# Side-chain changes in a minibinder for a bacterial peptidase domain protein

The target is a bacterial peptidase S24/S26A/S26B/S26C domain-containing protein, with the sequence: MSWVKDAINNLQAGGAAQVRPVGGSMRGRIESGQLVTISPISADAVKIDDVVFIRWKGNYILHIVRDISDDRFLIGNNIGKINGWADRTNVLGVVTAVED

The starting design is a minibinder of 72 residues: RKLSKRGQKVFDMYIEMYKKNGEEVIIDIQKQLEYDAPEIAEKLKEKLKKIKTEEDFKKVVLELLDEFGLFQ

The site spans the target's N-terminus (Met1 to Lys5), a stretch from Arg20 to Ser25, a loop from Glu31 to Gln34, Asp100, and a patch of strands and loop that includes Trp56, Gly58, Ile61, His63 and Asn83. The binder meets it mainly through helices 1, 2 and 4. All structures and outcomes here are computed, and none has been tested experimentally. Every mutation is in the binder, and each variant is built on, and compared with, the best design so far.

## Around target Arg20, Val22 and Gly33

Val10→Ala, in helix 1, is predicted to be harmless. Valine rests against target Arg20 and Gly33, whereas alanine only grazes these residues and Val22. The starting design appears to tolerate looser packing here, but it gains nothing and Val10 stays.

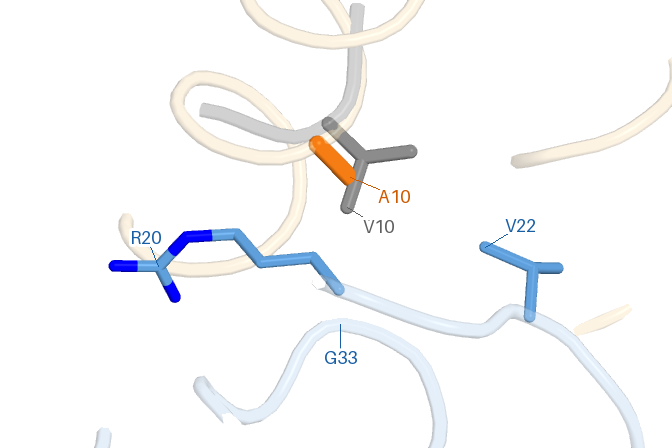
Binder Val10→Ala, with the old side chain in gray, the new one in orange, and target Arg20, Val22 and Gly33 in blue. Each close-up shows one of several predicted models, with close polar atoms joined by dashes; a bond that most other predictions lack is treated as absent in the text.

Lys20→His and Gln32→Met together are predicted to be harmful. Binder position 20 loses a faint contact with target Asp6. In helix 2, Gln32 lies against target Met1, while methionine merely brushes target Val22. The lost packing is a plausible cause, though the pair does not separate the mutations.

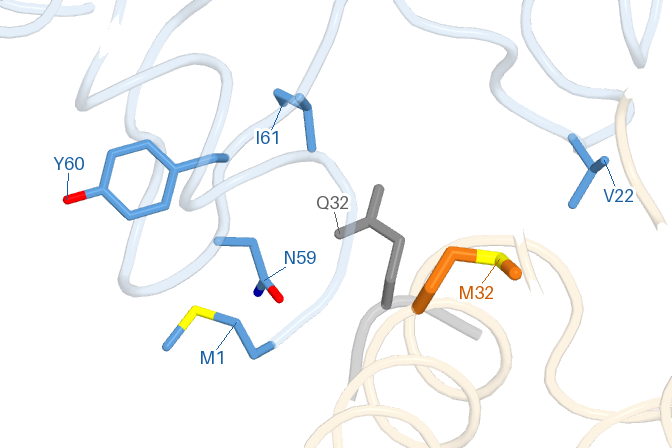
Gln32→Met, with target Met1, Val22, Asn59, Tyr60 and Ile61.

For Arg6→Asn, the predicted effect is neutral. Arginine forms a salt bridge with target Asp100 and a hydrogen bond to the backbone of target Ser32. Asparagine gives these up, but hydrogen-bonds to target Arg20 and touches Gly33 and Asp100. The exchange may roughly balance, and Arg6 is retained.

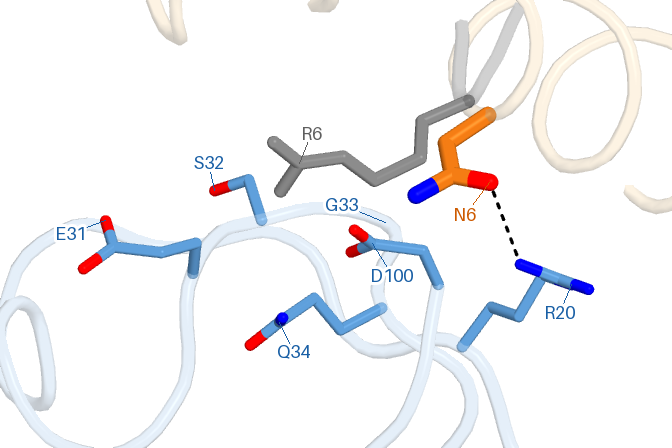
Arg6→Asn among target Arg20, Ser32, Gly33, Gln34 and Asp100.

## The target's Gly23 loop and the strand patch

Phe68→Val, in helix 4, is predicted to be harmful. The phenyl ring covers target Val22 and Gly23, while valine meets target Ser32 instead. Glycine leaves its backbone exposed, so a broad, flat ring probably fits this surface better than a short, branched side chain. Binder Tyr35 also loses its hydrogen bond to target His63.

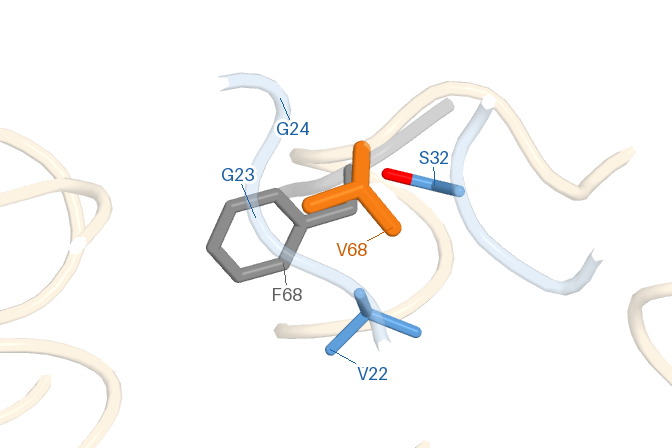
Phe68→Val beside target Val22, Gly23, Gly24 and Ser32.

Combining Lys9→Ala with Phe68→Val is also predicted to be harmful. Alanine still touches target Arg20 and removes a positive charge from its vicinity, which should ease repulsion. Val68 again leaves target Val22 and Gly23 for Ser32, and any electrostatic relief seems too small to compensate.

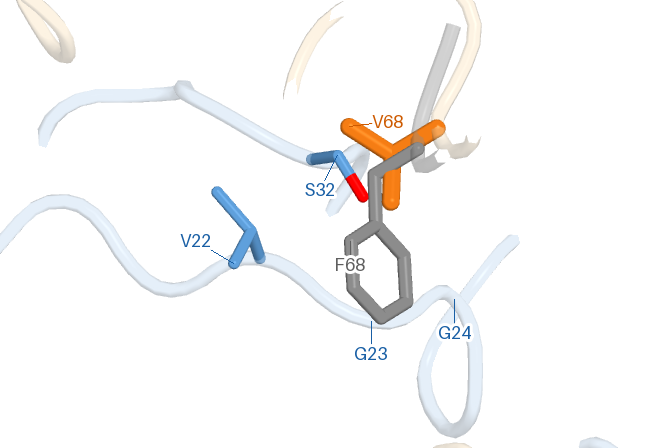
Phe68→Val in the Lys9→Ala variant, with target Val22, Gly23, Gly24 and Ser32.

Tyr35→Gln with Phe68→Arg is predicted to be very harmful. Gln35 keeps tyrosine's contact with target Ile61 but not its hydrogen bonds to His63 and Asn83. Arg68 still covers target Val22 and Gly23, and even bonds to the Gly23 backbone. Losing aromatic surface or placing a charge against a nonpolar patch could be costly, but neither mutation can be singled out.

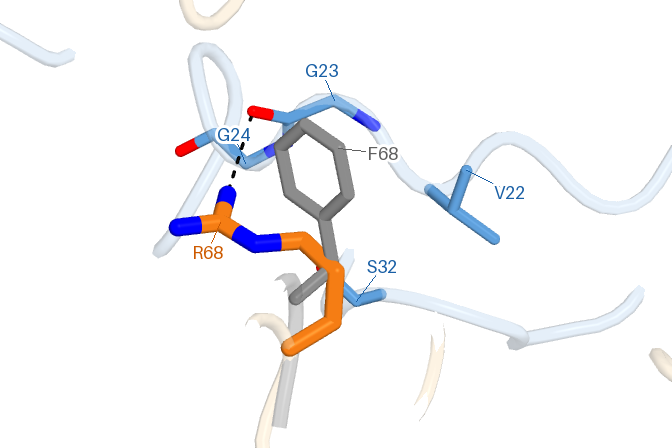
Phe68→Arg next to target Val22, Gly23, Gly24 and Ser32.

The charge reversal Lys31→Glu, in helix 2, is predicted to do substantial harm. Lysine donates a hydrogen bond to the backbone of target Gly58. Glutamate makes no lasting target contact, and binder Tyr35 loses its bond to target His63. A carboxylate cannot donate to a backbone carbonyl and may be repelled by it.

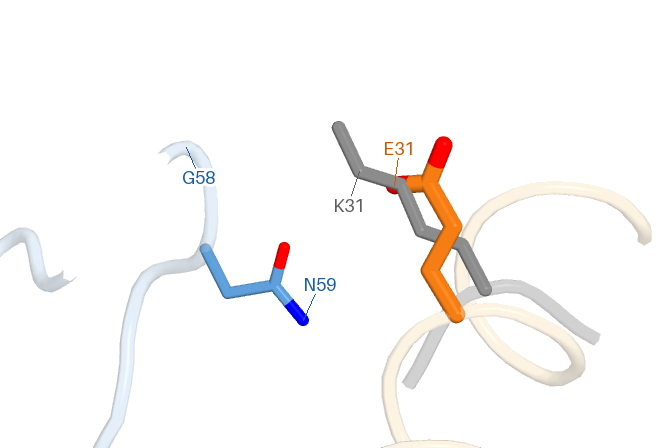
Lys31→Glu near target Gly58 and Asn59.

## Target Arg20 and the N-terminal helix

Met13→Glu, in helix 1, is predicted to be harmless. Glutamate preserves methionine's packing against target Arg20 and adds a salt bridge to it. That brings no net gain, perhaps because an exposed ion pair barely repays the cost of displacing water, and the mutation is not kept.

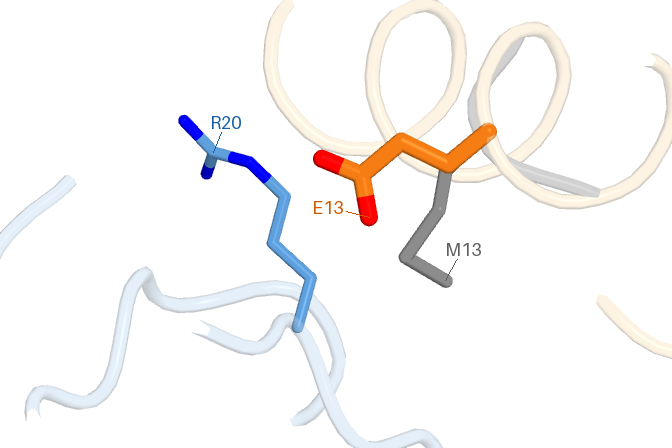
Met13→Glu alongside target Arg20.

Met13→Leu and Tyr14→Glu together are predicted to be helpful, and both are carried forward. Leucine lies against target Arg20 as methionine does. Tyr14 only skims target Met1, Ser2 and Val22, whereas Glu14 hydrogen-bonds to the backbone of Met1 and Ser2 and to the Ser2 side chain. A carboxylate suits the free backbone NH groups at the start of a helix, making Glu14 the likelier contributor, although it is not tested alone.

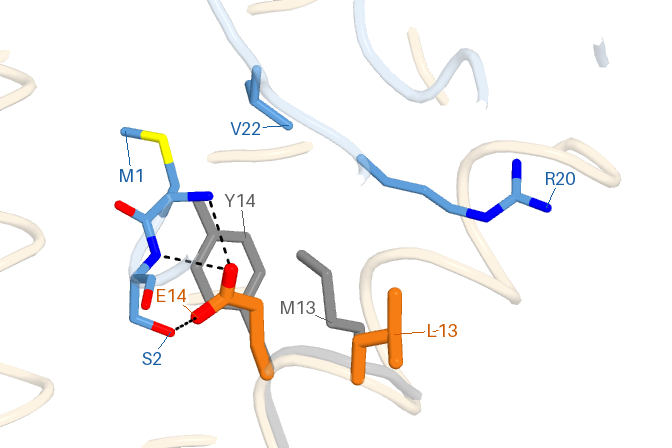
Tyr14→Glu and Met13→Leu, with target Met1, Ser2, Arg20 and Val22.

On this new background, Leu13→Gly makes no appreciable predicted difference. Glycine gives up the contact with target Arg20, while binder Met17 regains one with target Ser2. Packing from position 13 therefore seems dispensable, though Leu13 remains in the best design so far.

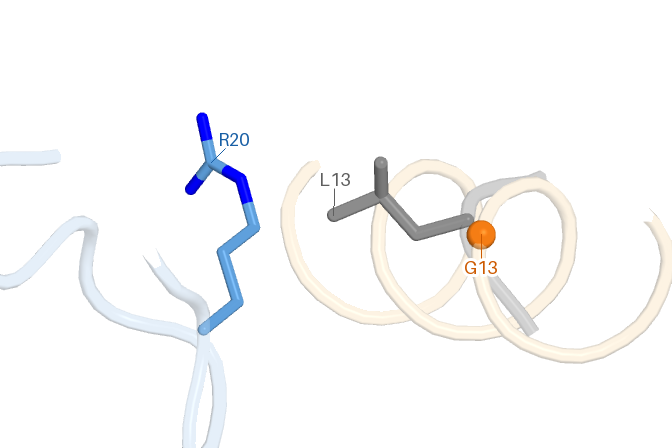
Leu13→Gly opposite target Arg20.

Glu24→Tyr, in helix 2, is predicted to be strongly harmful. Tyrosine still touches target Lys5 but cannot replace glutamate's salt bridge to it. Farther along the helix, binder Lys31 and Tyr35 lose their hydrogen bonds to target Gly58 and His63, respectively. The bulky, neutral ring may disturb how the whole helix sits.

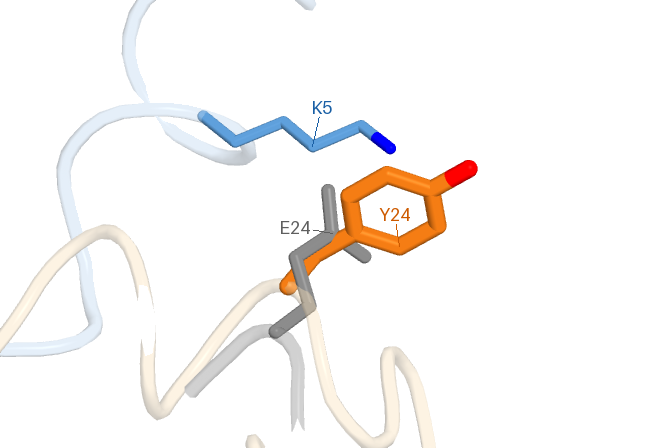
Glu24→Tyr beside target Lys5.

Leu13→Met paired with Lys20→His is predicted to be harmful. Either side chain at binder position 13 rests on target Arg20, and neither at binder position 20 holds a stable target contact. Binder Leu33 loses contact with target Met1, but the contacts offer no clear explanation.

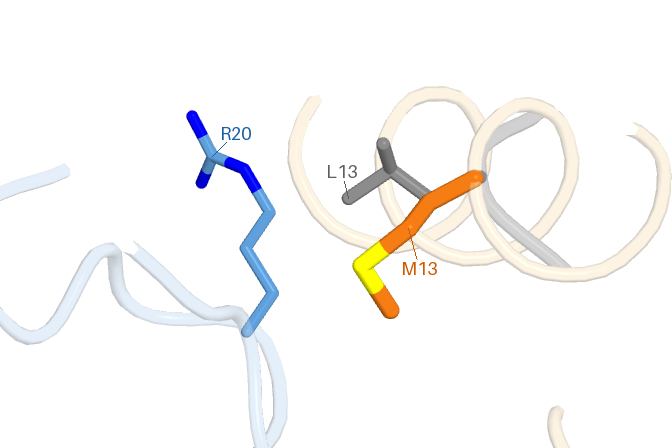
Leu13→Met, shown with target Arg20.

Val25→Ala, in helix 2, is predicted to be helpful and joins the best design so far. Valine presses against target Ser2, which alanine hardly reaches, and binder Glu14 and Met17 now pack against that serine. The smaller side chain may let helix 1 settle closer. The gain comes despite the loss of binder Glu24's salt bridge and Lys31's hydrogen bond, so losing those interactions may not fully explain the earlier harm at these positions.

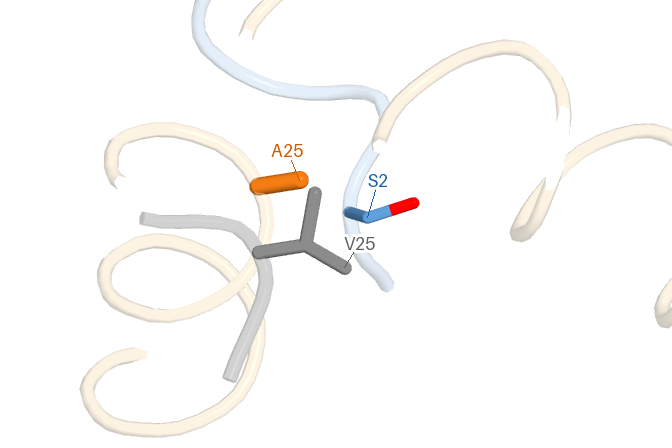
Val25→Ala next to target Ser2.

## The strand patch at target His63

Tyr35→Phe is predicted to be harmless, but is not adopted. Without the hydroxyl, the hydrogen bonds to target His63 and Asn83 disappear, and the ring nestles against target Trp56, Ile61 and His63. Ring packing apparently suffices at this patch.

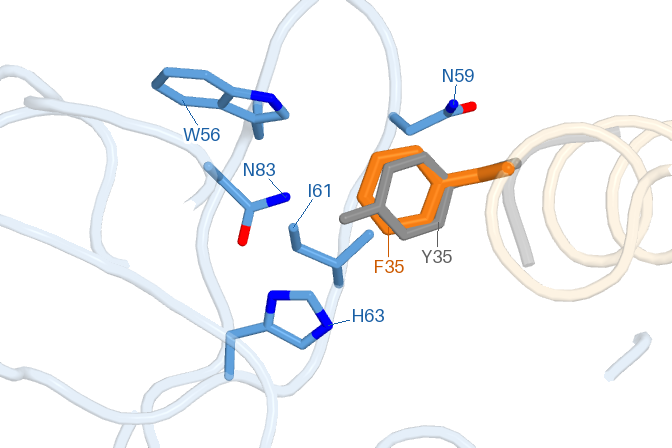
Tyr35→Phe among target Trp56, Asn59, Ile61, His63 and Asn83.

When Tyr35→Phe is joined by Val61→Leu, the result is predicted to be harmful. Phe35 makes the same contacts as in the previous variant, and binder position 61, in helix 4, has no persistent target contact with either side chain. Since Tyr35→Phe alone is neutral, the cost points to Leu61 or the combination, possibly through altered packing within the binder.

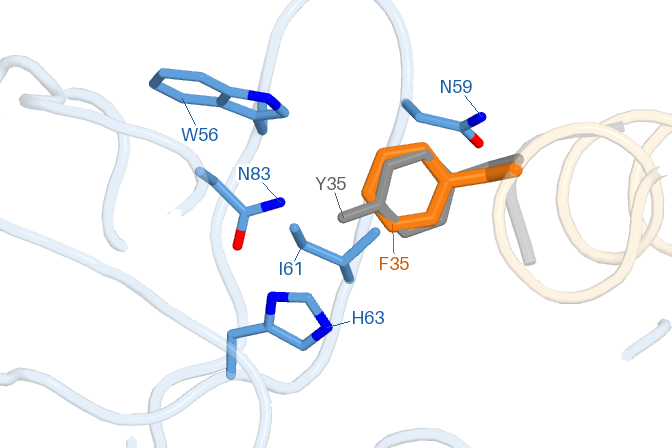
Tyr35→Phe in the Val61→Leu variant, with target Trp56, Asn59, Ile61, His63 and Asn83.

## Target Lys5, Met1 and Val22

Met17→Asp with Lys20→His is predicted to be helpful, and both mutations are kept. Met17 contacts target Ser2, Trp3 and Asp6, while Asp17 retains Ser2 and forms a salt bridge with target Lys5. His20 gives up the salt bridge that binder Lys20 makes with target Asp6 in this background. Binder Glu24 and Asp28 also pair with Lys5, and Lys31 regains its bond to target Gly58. The acidic cluster is a plausible source of the gain, though neither mutation is isolated.

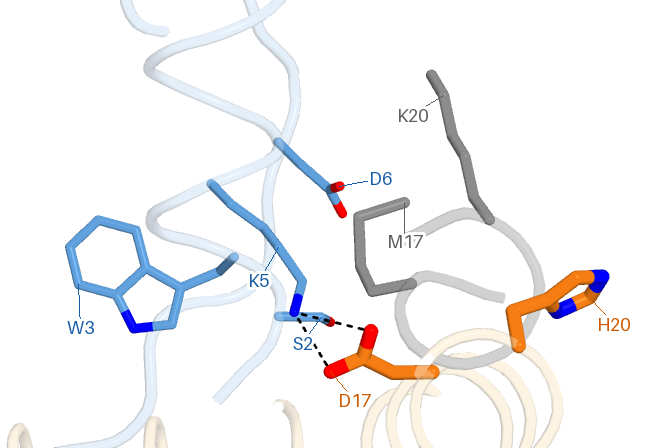
Met17→Asp and Lys20→His, with target Ser2, Trp3, Lys5 and Asp6.

Gln32→Met plus Phe68→Val is predicted to be severely harmful. Gln32 bonds to the backbone of target Met1 and lies against Met1 and Val4, whereas methionine touches target Val22 instead. Val68 keeps target Gly23 and adds Ser32, but loses Val22 and Gly24. Binder Lys31, Tyr35 and Asp36 also lose hydrogen bonds, suggesting a disturbance that spreads along helix 2.

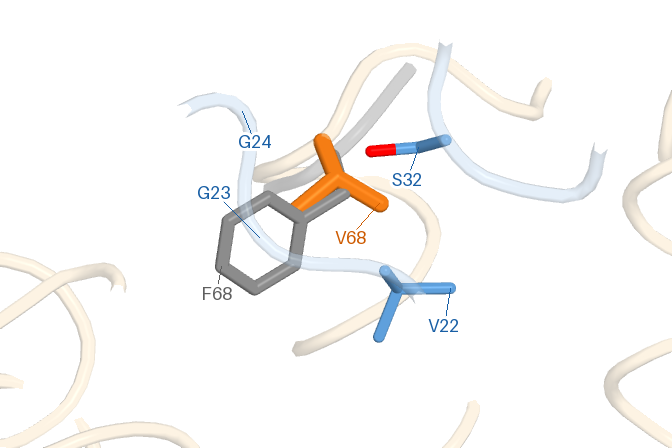
Phe68→Val in the Gln32→Met variant, with target Val22, Gly23, Gly24 and Ser32.

Val10→Ala, repeated on the best design so far, is predicted to be very harmful. Valine here sits against target Arg20 and Val22, and alanine keeps only a glancing contact with Val22. A new contact between binder Leu65 and target Val22 does not make up for it. The same mutation is harmless in the starting design, so the remodelled interface may depend more on valine filling this space.

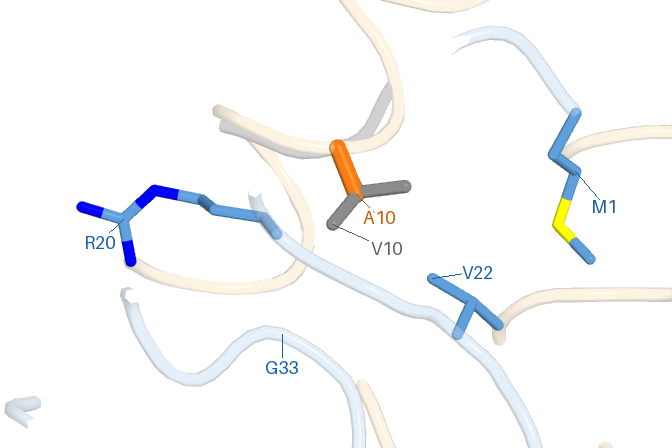
Val10→Ala near target Met1, Arg20, Val22 and Gly33.

## The interface as a whole

The best design overall carries Met13→Leu, Tyr14→Glu, Met17→Asp, Lys20→His and Val25→Ala. It is predicted to be far better than the starting design, and its interface is modelled with confidence.

Its sequence is: RKLSKRGQKVFDLEIEDYKHNGEEAIIDIQKQLEYDAPEIAEKLKEKLKKIKTEEDFKKVVLELLDEFGLFQ

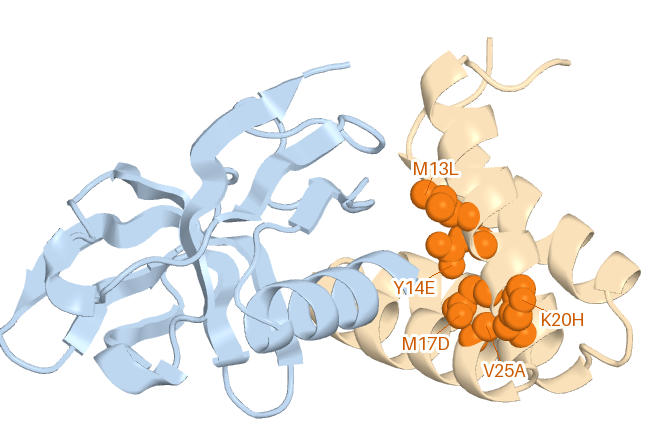
The final complex, with the target in pale blue, the binder in pale orange and the side chains that differ from the start as orange spheres.

At the target's N-terminus, the predictions favor acidic and polar binder side chains: Glu14 to bond with target Ser2, Gln32 against target Met1, and Asp17, Glu24 and Asp28 around target Lys5. The support for positions 14, 17 and 32 comes from paired mutations, and that for 28 from contacts alone. Nearby, position 25 does better with the smaller alanine than with valine.

Elsewhere they favor nonpolar packing, with binder Val10 against target Arg20 and Val22, Phe68 over target Val22 to Gly24, and either tyrosine or phenylalanine at position 35 on the strand patch. Binder Lys31 suits the backbone of target Gly58, while positions 6 and 13 tolerate the single mutations tried.

The changes to avoid in the binder are glutamate at 31, tyrosine at 24, valine at 68 and, in the remodelled interface, alanine at 10. Variants containing Met32, Leu61, or Gln35 with Arg68 also fare worse. As position 10 shows, a mutation predicted to be harmless in one design needs checking again once the rest of the interface changes.